Student: How does a small binder cover a surface where greasy side chains sit among charged ones? The target is a DUF2935 domain-containing protein from Acholeplasmataceae.

Target sequence: MNMEHELIYNEYAGWLLEHEELLSKLKQLDSLLLFRFENVLNVVDHLYNKLIDDPTYNEDDHDNFSFGFHYLHTQVEEIKKILVNLYNNDYLAMNVDAKKVNLLLNTIDFQHELLDLENYDAQSMEQLLNFETLIISKLTNKEKIDETLYKQLDDMSLQIFKRLNIEYYPIDSIFLEIADELGIIKE

The starting design is a minibinder that meets it with two helices: SEEVERLANAFLGFNRAVLEQLEDADNDPDFFTGNPEGVARLARAVDAALDFFPYSMARLREIKRERRQ

The two are predicted to dock like this:
Amino acid sequence: MNMEHELIYNEYAGWLLEHEELLSKLKQLDSLLLFRFENVLNVVDHLYNKLIDDPTYNEDDHDNFSFGFHYLHTQVEEIKKILVNLYNNDYLAMNVDAKKVNLLLNTIDFQHELLDLENYDAQSMEQLLNFETLIISKLTNKEKIDETLYKQLDDMSLQIFKRLNIEYYPIDSIFLEIADELGIIKE
Amino acid sequence: SEEVERLANAFLGFNRAVLEQLEDADNDPDFFTGNPEGVARLARAVDAALDFFPYSMARLREIKRERRQ
């Protein structure tokens, strides 16, 4: 076992002990929003146990462990910062509508880029422009962003997928593909 | 292509899940005052979705450049 590799394995073990209560609470929430974090944690823990017990070193497993541990460490530090900021208890509530608008506009921008990549569908581009105009109008008039807009966006997304022959994947499959694309999980 | 399908589903699925959680939180009158761990988790999820956007856009644009070569 490489001496430098042994140091990071000891660091991970200490990090787990230090954050045992927080990590346990995050697992108990069992939320779709934490699904990526939990799967990365499981993969990193599996790789750790493999690497400390396996007399044959695997460079890819070590690299995936190191990348995954860095991801987990970064995410936990951000969670800690958010917890400190919640004394005000208004942080997210003050900005909820702005967050919704940003996520909706990001969805529209992504779909616009997707249509551009696949050689434009003029009908779909017009639908996205009309929907973007609707969102901007609601912002200008200080109207609330609500569930009706989510449903309209979902309907447009499905229509665009059909026109582009893009297969829809279940949400669980989406997480595994993100982990694979980022190199977090090797199968 | 398979990569474009994976990326589109990953981004749109994650983004929608976070939007649904924001809507649920906004409809719960006690969420922001009574659930500090839930608020922290949701804020983290929102930031992750917002950060995933520039990565996803950059990857689409990179694929576009690759197809033109």
């Amino acid at each position: 076992m490489n001496m430098e590799h042994e140091l990071i394995y000891n660091e991970y073990a200490g990090w787990l002990l230090e954050h045992e209560e927080l990590l346990s609470k995050l697992k108990q929430l069992d939320s779709l929003l934490l699904f990526r974090f939990e799967n990365v944690l499981n993969v990193v823990d599996h790789l750790y146990n493999k690497l400390i017990d396996d007399p044959t070193y695997n460079e890819d497993d070590h690299d995936n462990f190191s990348f995954g541990f860095h991801y987990l460490h970064t995410q936990v530090e951000e969670i800690k910062k958010i917890l400190v900021n919640l004394y005000n208890n208004d942080y997210l509530a003050m900005n909820v509508d702005a967050k919704k608008v940003n996520l909706l506009l990001n969805t529209i921008d992504f779909q616009h880029e997707l249509l551009d990549l696949e050689n434009y569908d003029a009908q779909s581009m017009e639908q996205l422009l009309n929907f973007e105009t609707l969102i901007i109008s609601k912002l200008t008039n200080k109207e609330k962003i609500d569930e009706t807009l989510y449903k309209q966006l979902d309907d447009m997304s499905l229509q665009i997928f059909k026109r582009l022959n893009i297969e829809y994947y279940p949400i669980d499959s989406i997480f595994l593909e993100i982990a694979d694309e980022l190199g977090i999980i090797k199968e | 292509s398979e990569e474009v399908e994976r990326l589109a589903n990953a981004f749109l699925g994650f983004n929608r899940a976070v939007l649904e959680q924001l809507e649920d939180a906004d409809n719960d009158p006690d969420f922001f005052t009574g659930n500090p761990e839930g608020v922290a988790r949701l804020a983290r999820a929102v930031d992750a979705a917002l950060d995933f956007f520039p990565y996803s856009m950059a990857r689409l644009r990179e694929i576009k450049r690759e197809r033109r070569q």

Tutor: It has to bury target residues such as L103, F110 and F161 while giving nearby polar groups a partner or access to water. All structures and outcomes here are computed, and none has been measured. Each mutant is built on, and compared with, the best design so far.

Student: Take L50N with K64R, in the binder's second helix. L50 rests on the target's N102 and L103, while K64 pairs with D116 and touches L117.

Tutor: Predicted affinity rises, and both substitutions are carried forward. The pose shifts, N50 hydrogen-bonds to N102, and R64 keeps the lysine's partners. An amide may suit that polar neighbour better than leucine, though either change could be responsible.

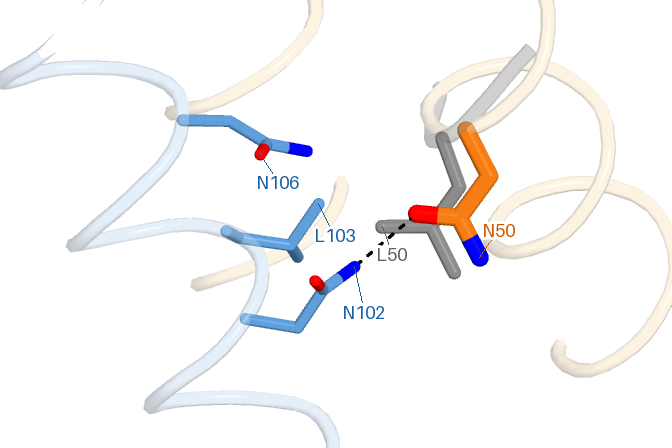
L50N near the target's N102, L103 and N106, with the old side chain gray, the new one orange and target residues blue. Dashes in these pictures mark polar contacts in a single prediction; only those that persist from model to model count as bonds in the text.

Student: What about L12F and E20R, in the first helix? L12 lies against the target's F161, and E20 grazes Y150.

Tutor: This mutant ranks worse. F12 spreads over D154, S157, F161 and Y168, while R20 finds no steady partner. The binder's E23 loses touch with E147 as the pose moves, but the contacts give no clear cause.

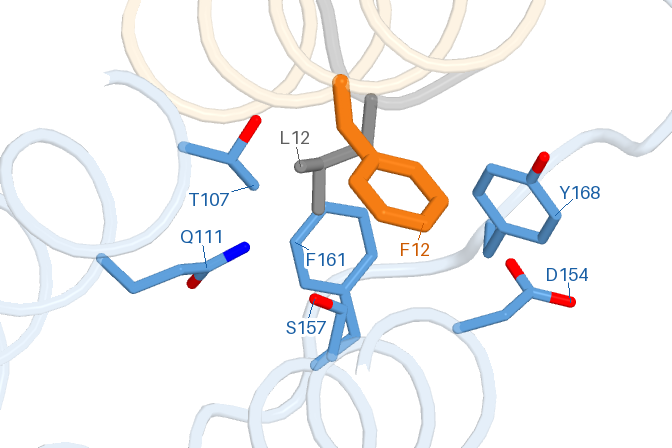
L12F beside the target's D154, S157, F161 and Y168.

Student: And F11M with L19A? F11 covers the target's N106, T107 and F110; L19 sits among K100, L103, L104 and Y150.

Tutor: Predicted affinity falls. M11 retains only F110 and A19 only Y150, and the binder's N15 and N50 lose hydrogen bonds to the L103 backbone and N102. The slimmer side chains probably leave this stretch underfilled.

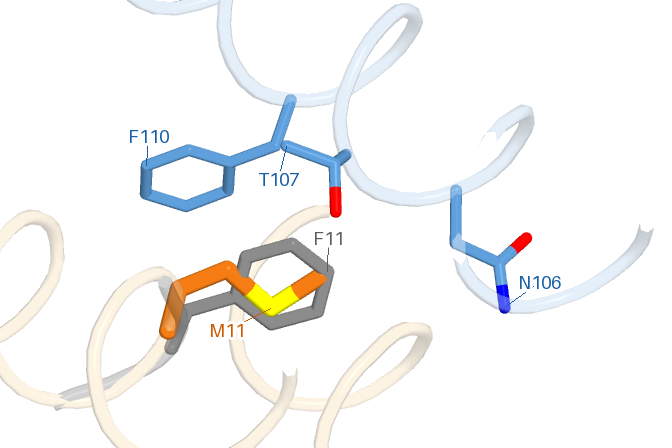
F11M against the target's N106, T107 and F110.

Student: Suppose we make E23A and N50H. E23 forms a salt bridge with the target's K100 and touches E147 and Y150, while N50 bonds to N102.

Tutor: That is expected to be a much weaker binder. A23 only brushes E147, and H50 scarcely reaches N102 or N106. Losing the salt bridge and the hydrogen bond together plausibly outweighs any relief from repulsion by E147.

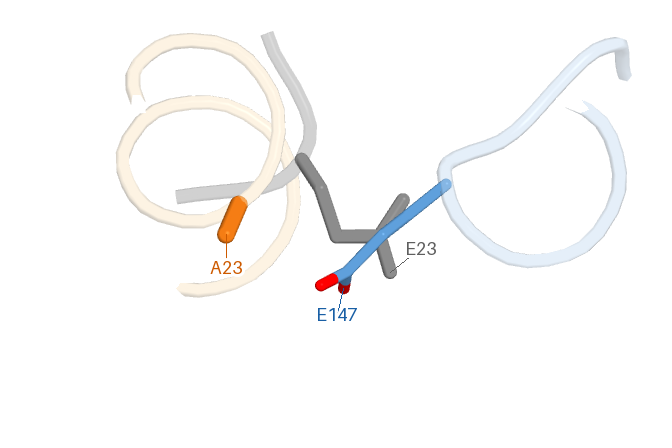
E23A near the target's E147.

Student: How about F11R and D26W? F11 has its patch around the target's F110. D26 pairs with K100 and K144, touches V96 and lies near acidic D97.

Tutor: Predicted affinity decreases sharply, and no reliable pose emerges, so new contacts cannot be read. Burying arginine's charge could be costly, and tryptophan cannot replace the salt bridges.

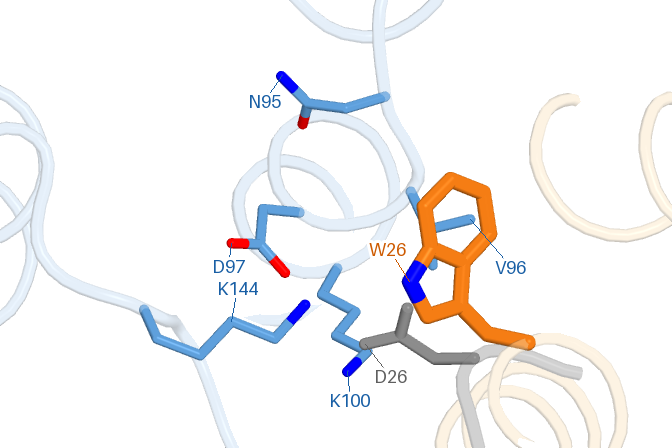
D26W overlaid on the earlier pose, near the target's V96, D97, K100 and K144.

Student: What happens with F32T and R67E? F32, in the binder's loop, touches the target's V96. R67 lies on L117 and pairs with E118.

Tutor: The mutant ranks far worse, with its placement uncertain. Threonine offers less hydrophobic surface, and glutamate would face a like charge at E118. Either might be enough.

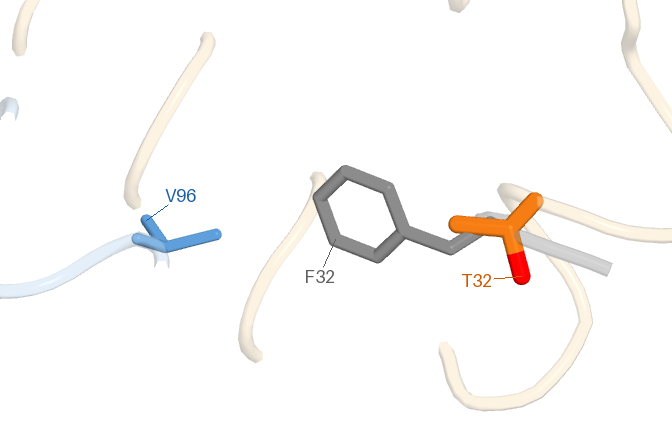
F32T overlaid on the earlier pose, beside the target's V96.

Student: Consider M57D and L60V. Both old residues press on the target's F110 and E113, and M57 also meets D109.

Tutor: They are predicted to impair binding severely, leaving no trustworthy complex. Aspartate would sit between acidic residues, while valine is shorter than leucine and less comfortable in a helix.

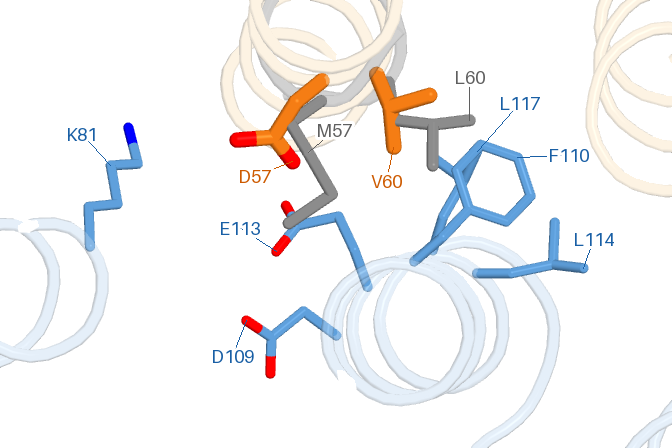
M57D and L60V overlaid on the earlier pose, near the target's D109, F110 and E113.

Student: And V18D with L22Y? V18 contacts the target's L103, and L22 nestles against V96, K99 and K100.

Tutor: Predicted affinity drops steeply, and the binder has no well-defined position. A carboxylate against L103 would likely shed water without compensation, and tyrosine may crowd the leucine's space.

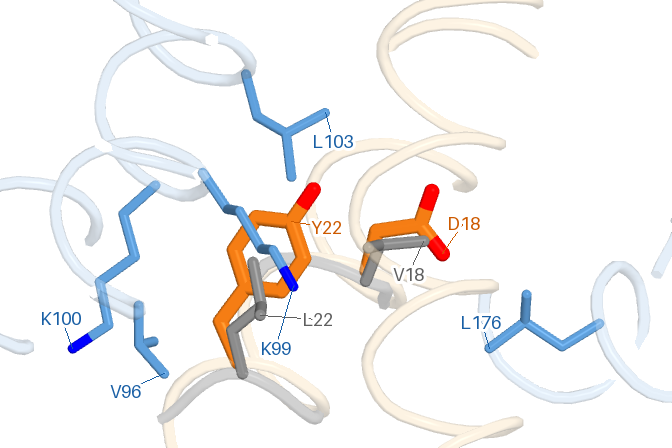
V18D and L22Y overlaid on the earlier pose, near the target's V96, K99, K100 and L103.

Student: What if L12F is paired with I63M? L12 touches the target's F161, and I63 touches L117.

Tutor: Predicted affinity is essentially unchanged, so neither is adopted. F12 again reaches D154, S157, F161 and Y168, and M63 stays on L117. Phenylalanine seems tolerable here, which casts suspicion on E20R in the earlier pairing.

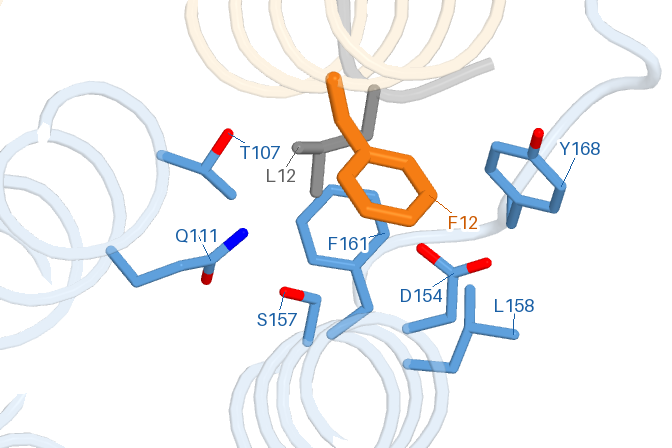
L12F among the target's S157, L158, F161 and Y168.

Student: Take L7Q and F53R. L7 leans on the target's F110, and F53 on N106 and D109.

Tutor: This one is expected to be a weaker binder. R53 gains a hydrogen bond to N106 and a salt bridge to D109, but Q7 hardly meets F110. The binder's N15 also loses its bonds to L103 and T107. The new polar pairs apparently cannot repay those losses.

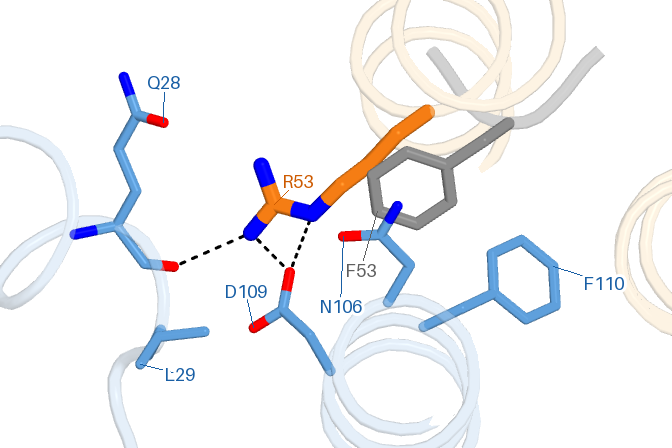
F53R beside the target's N106, D109 and F110.

Student: What about A8L and R16Q? A8 fits against the target's F110 and F161. R16 pairs with D154 and hydrogen-bonds to Y168.

Tutor: Predicted affinity falls a long way, with no dependable pose. Leucine may be too large where the helix approaches those rings, and glutamine gives up the charge that complements D154.

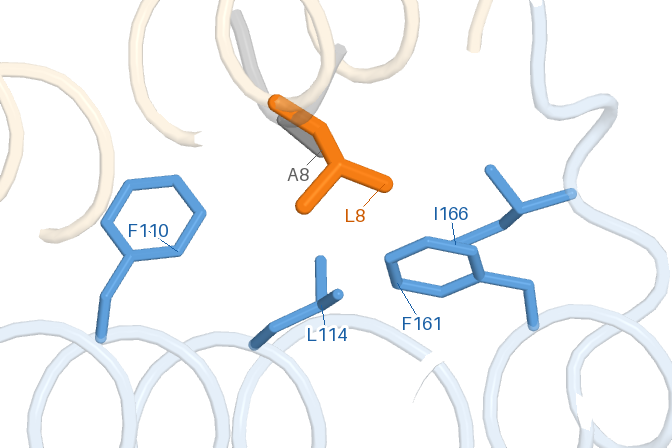
A8L near the target's F110, L114, F161 and I166.

Student: And V4H with L7W? V4 touches the target's L117 and E118, while L7 meets F110.

Tutor: The pair ranks much worse, and the docking is unresolved. Both substitutions bring larger, rigid rings, which might hold the start of the helix away from the target.

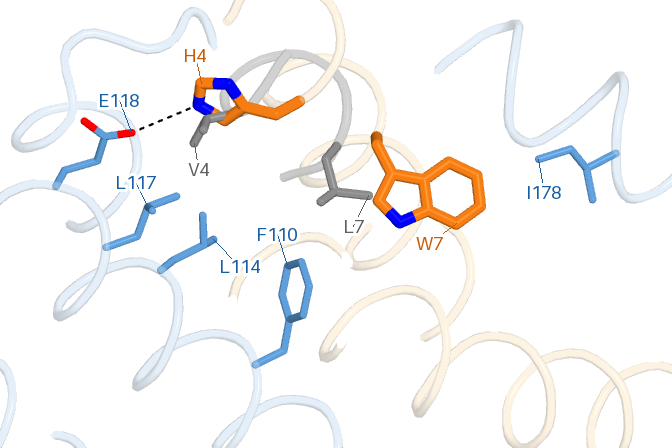
V4H and L7W near the target's F110, L114, L117 and E118.

Student: How do V4S and L60I fare? V4 has those same partners, and L60 lies on the target's F110 and E113.

Tutor: They are expected to give a far weaker binder, again without a credible pose. Serine removes hydrophobic contact, and isoleucine, like valine, branches close to the backbone. Leucine's shape may matter, though neither replacement at position 60 appears alone.

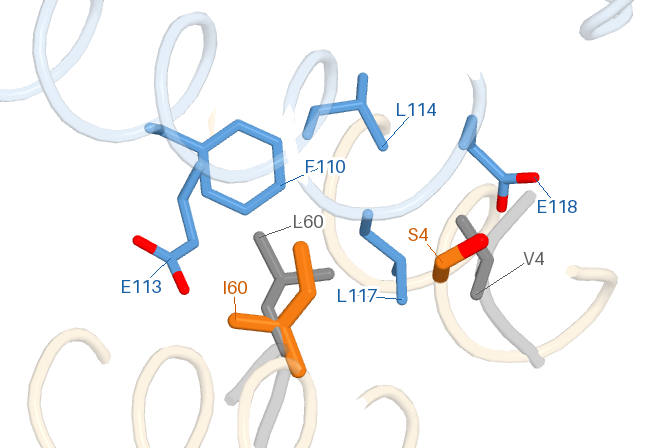
V4S and L60I overlaid on the earlier pose, near the target's F110, E113, L117 and E118.

Student: Consider N9Y and E20W. N9 bonds to the target's backbone at E167 and Y169, and E20 only skims Y150.

Tutor: Predicted affinity decreases greatly. Y9 contacts F161, I166, Y168 and I171 but loses the backbone bonds, while W20 lands on F175 and I184 through K186. The binder's L19 leaves K100, suggesting that the rings gain their contacts by displacing the helix.

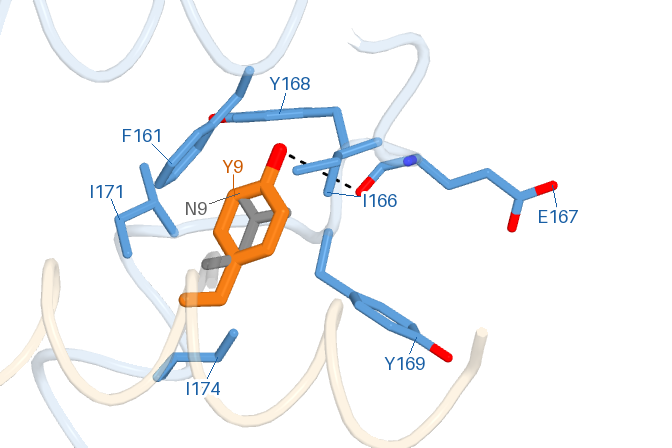
N9Y among the target's F161, I166, Y168 and I171.

Student: What of A49N and F53L? A49 just reaches the target's L103, and F53 covers N106 and D109.

Tutor: These are predicted to impair binding. N49 hydrogen-bonds to K99, but L53 keeps only N106, and the binder's N15 loses its bond to the L103 backbone. Since the arginine mutant also ranks worse, position 53 may prefer a flat ring.

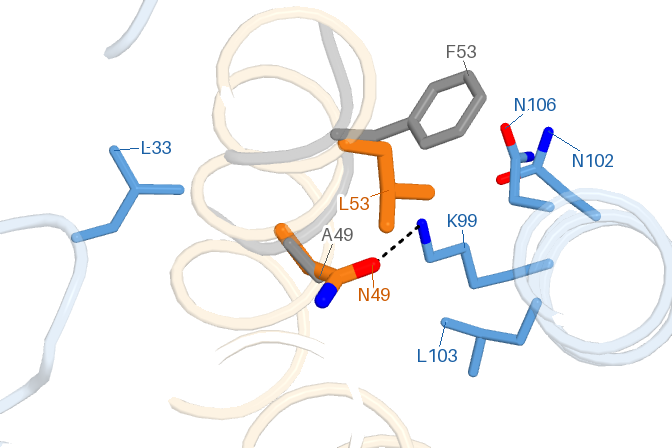
A49N and F53L near the target's K99, L103 and N106.

Student: Suppose L19A comes with R61H. L19 contacts the target's K100, L103, L104 and Y150, and R61 forms a salt bridge with E113.

Tutor: Predicted affinity decreases. A19 again holds only Y150, H61 trades the salt bridge for a hydrogen bond, and the binder's N15 loses its bonds to L103 and T107. Both L19A mutants fare worse, hinting that leucine's bulk helps seat the helix.

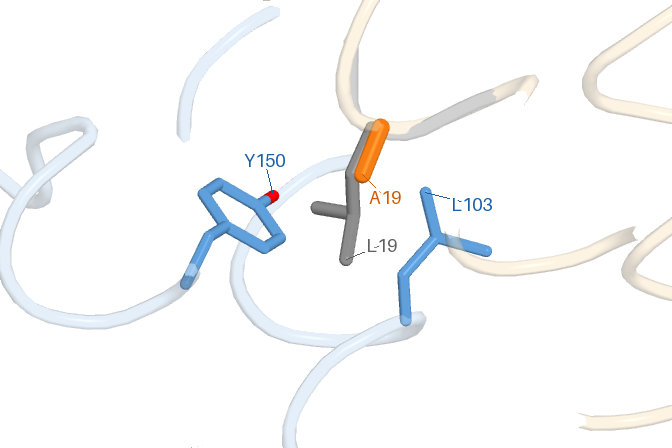
L19A beside the target's L103 and Y150.

Student: And E5A with N9H? E5 touches the target's I166, Y169 and similarly charged E167. N9 bonds to the backbone at E167 and Y169.

Tutor: The mutant is expected to be a stronger binder and becomes the best design so far. A5 makes little contact, removing a likely repulsion. H9 lies against F161, Y168 and Y169 and, unlike tyrosine, keeps the E167 backbone bond. In the shifted pose, the binder's E2 and R6 also reach Y169. The credit cannot be divided between the substitutions.

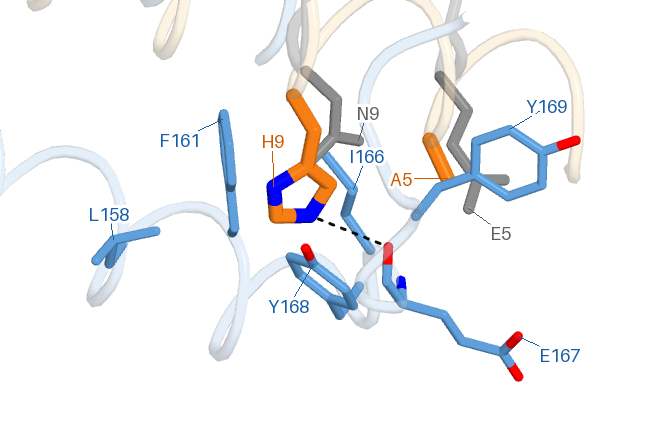
E5A and N9H near the target's F161, E167, Y168 and Y169.

Student: What about R16K and R64H? R16 pairs with the target's D154 and touches Y150. R64 now pairs with E113 and D116 and rests on L117.

Tutor: That ranks worse. K16 keeps D154 but loses Y150, and H64 keeps only L117. Histidine, shorter and mostly neutral, is probably a poor partner for the acids, though the lysine may contribute too.

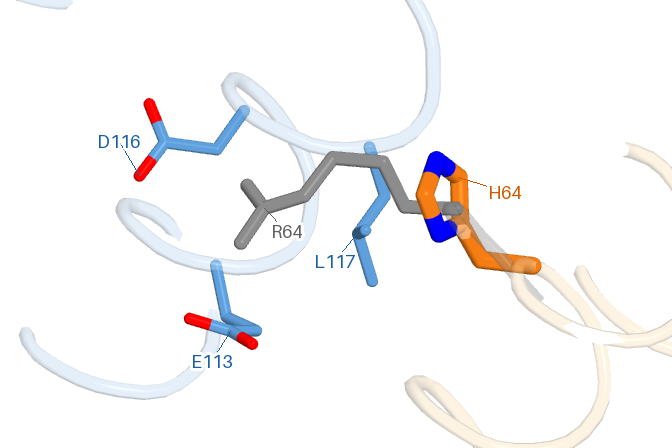
R64H near the target's E113, D116 and L117.

Student: Which design comes out on top, and what does this target want?

Tutor: The one carrying E5A, N9H, L50N and K64R, which ranks far better than the start and has a confidently predicted interface: SEEVARLAHAFLGFNRAVLEQLEDADNDPDFFTGNPEGVARLARAVDAANDFFPYSMARLREIRRERRQ

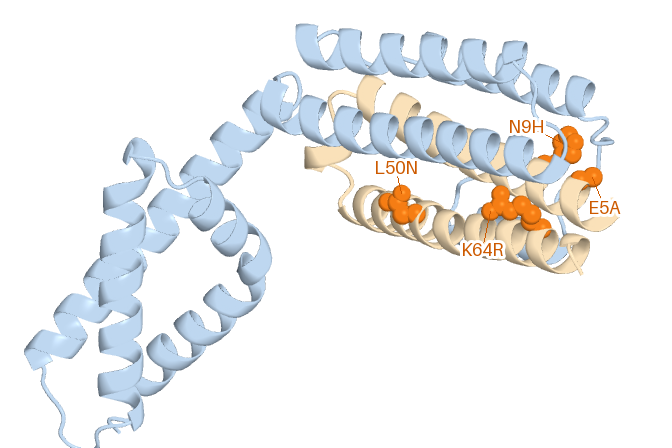
The whole final complex, with the target pale blue, the binder pale orange and side chains that differ from the start as orange spheres.

Tutor: With substitutions always paired, individual preferences remain inferences. The predictions favor a closely fitted hydrophobic core: the binder's L7, small A8, F11, M57 and L60 around the target's F110, V4 on L117, and V18, L19 and L22 along the stretch from V96 to L103. They also favor keeping the rings of the binder's F32 and F53.

Around that core, they favor positive side chains at binder positions 16, 61, 64 and 67, facing the target's D154, E113, D116 and E118, and acids at 23 and 26, facing K100. Hydrogen bonds from the binder's H9, N15 and N50 complete the fit. Avoid acids at binder positions 5, 57 and 67, charges in the core, shrinking its large side chains, and bulk that gains contacts by moving the helix.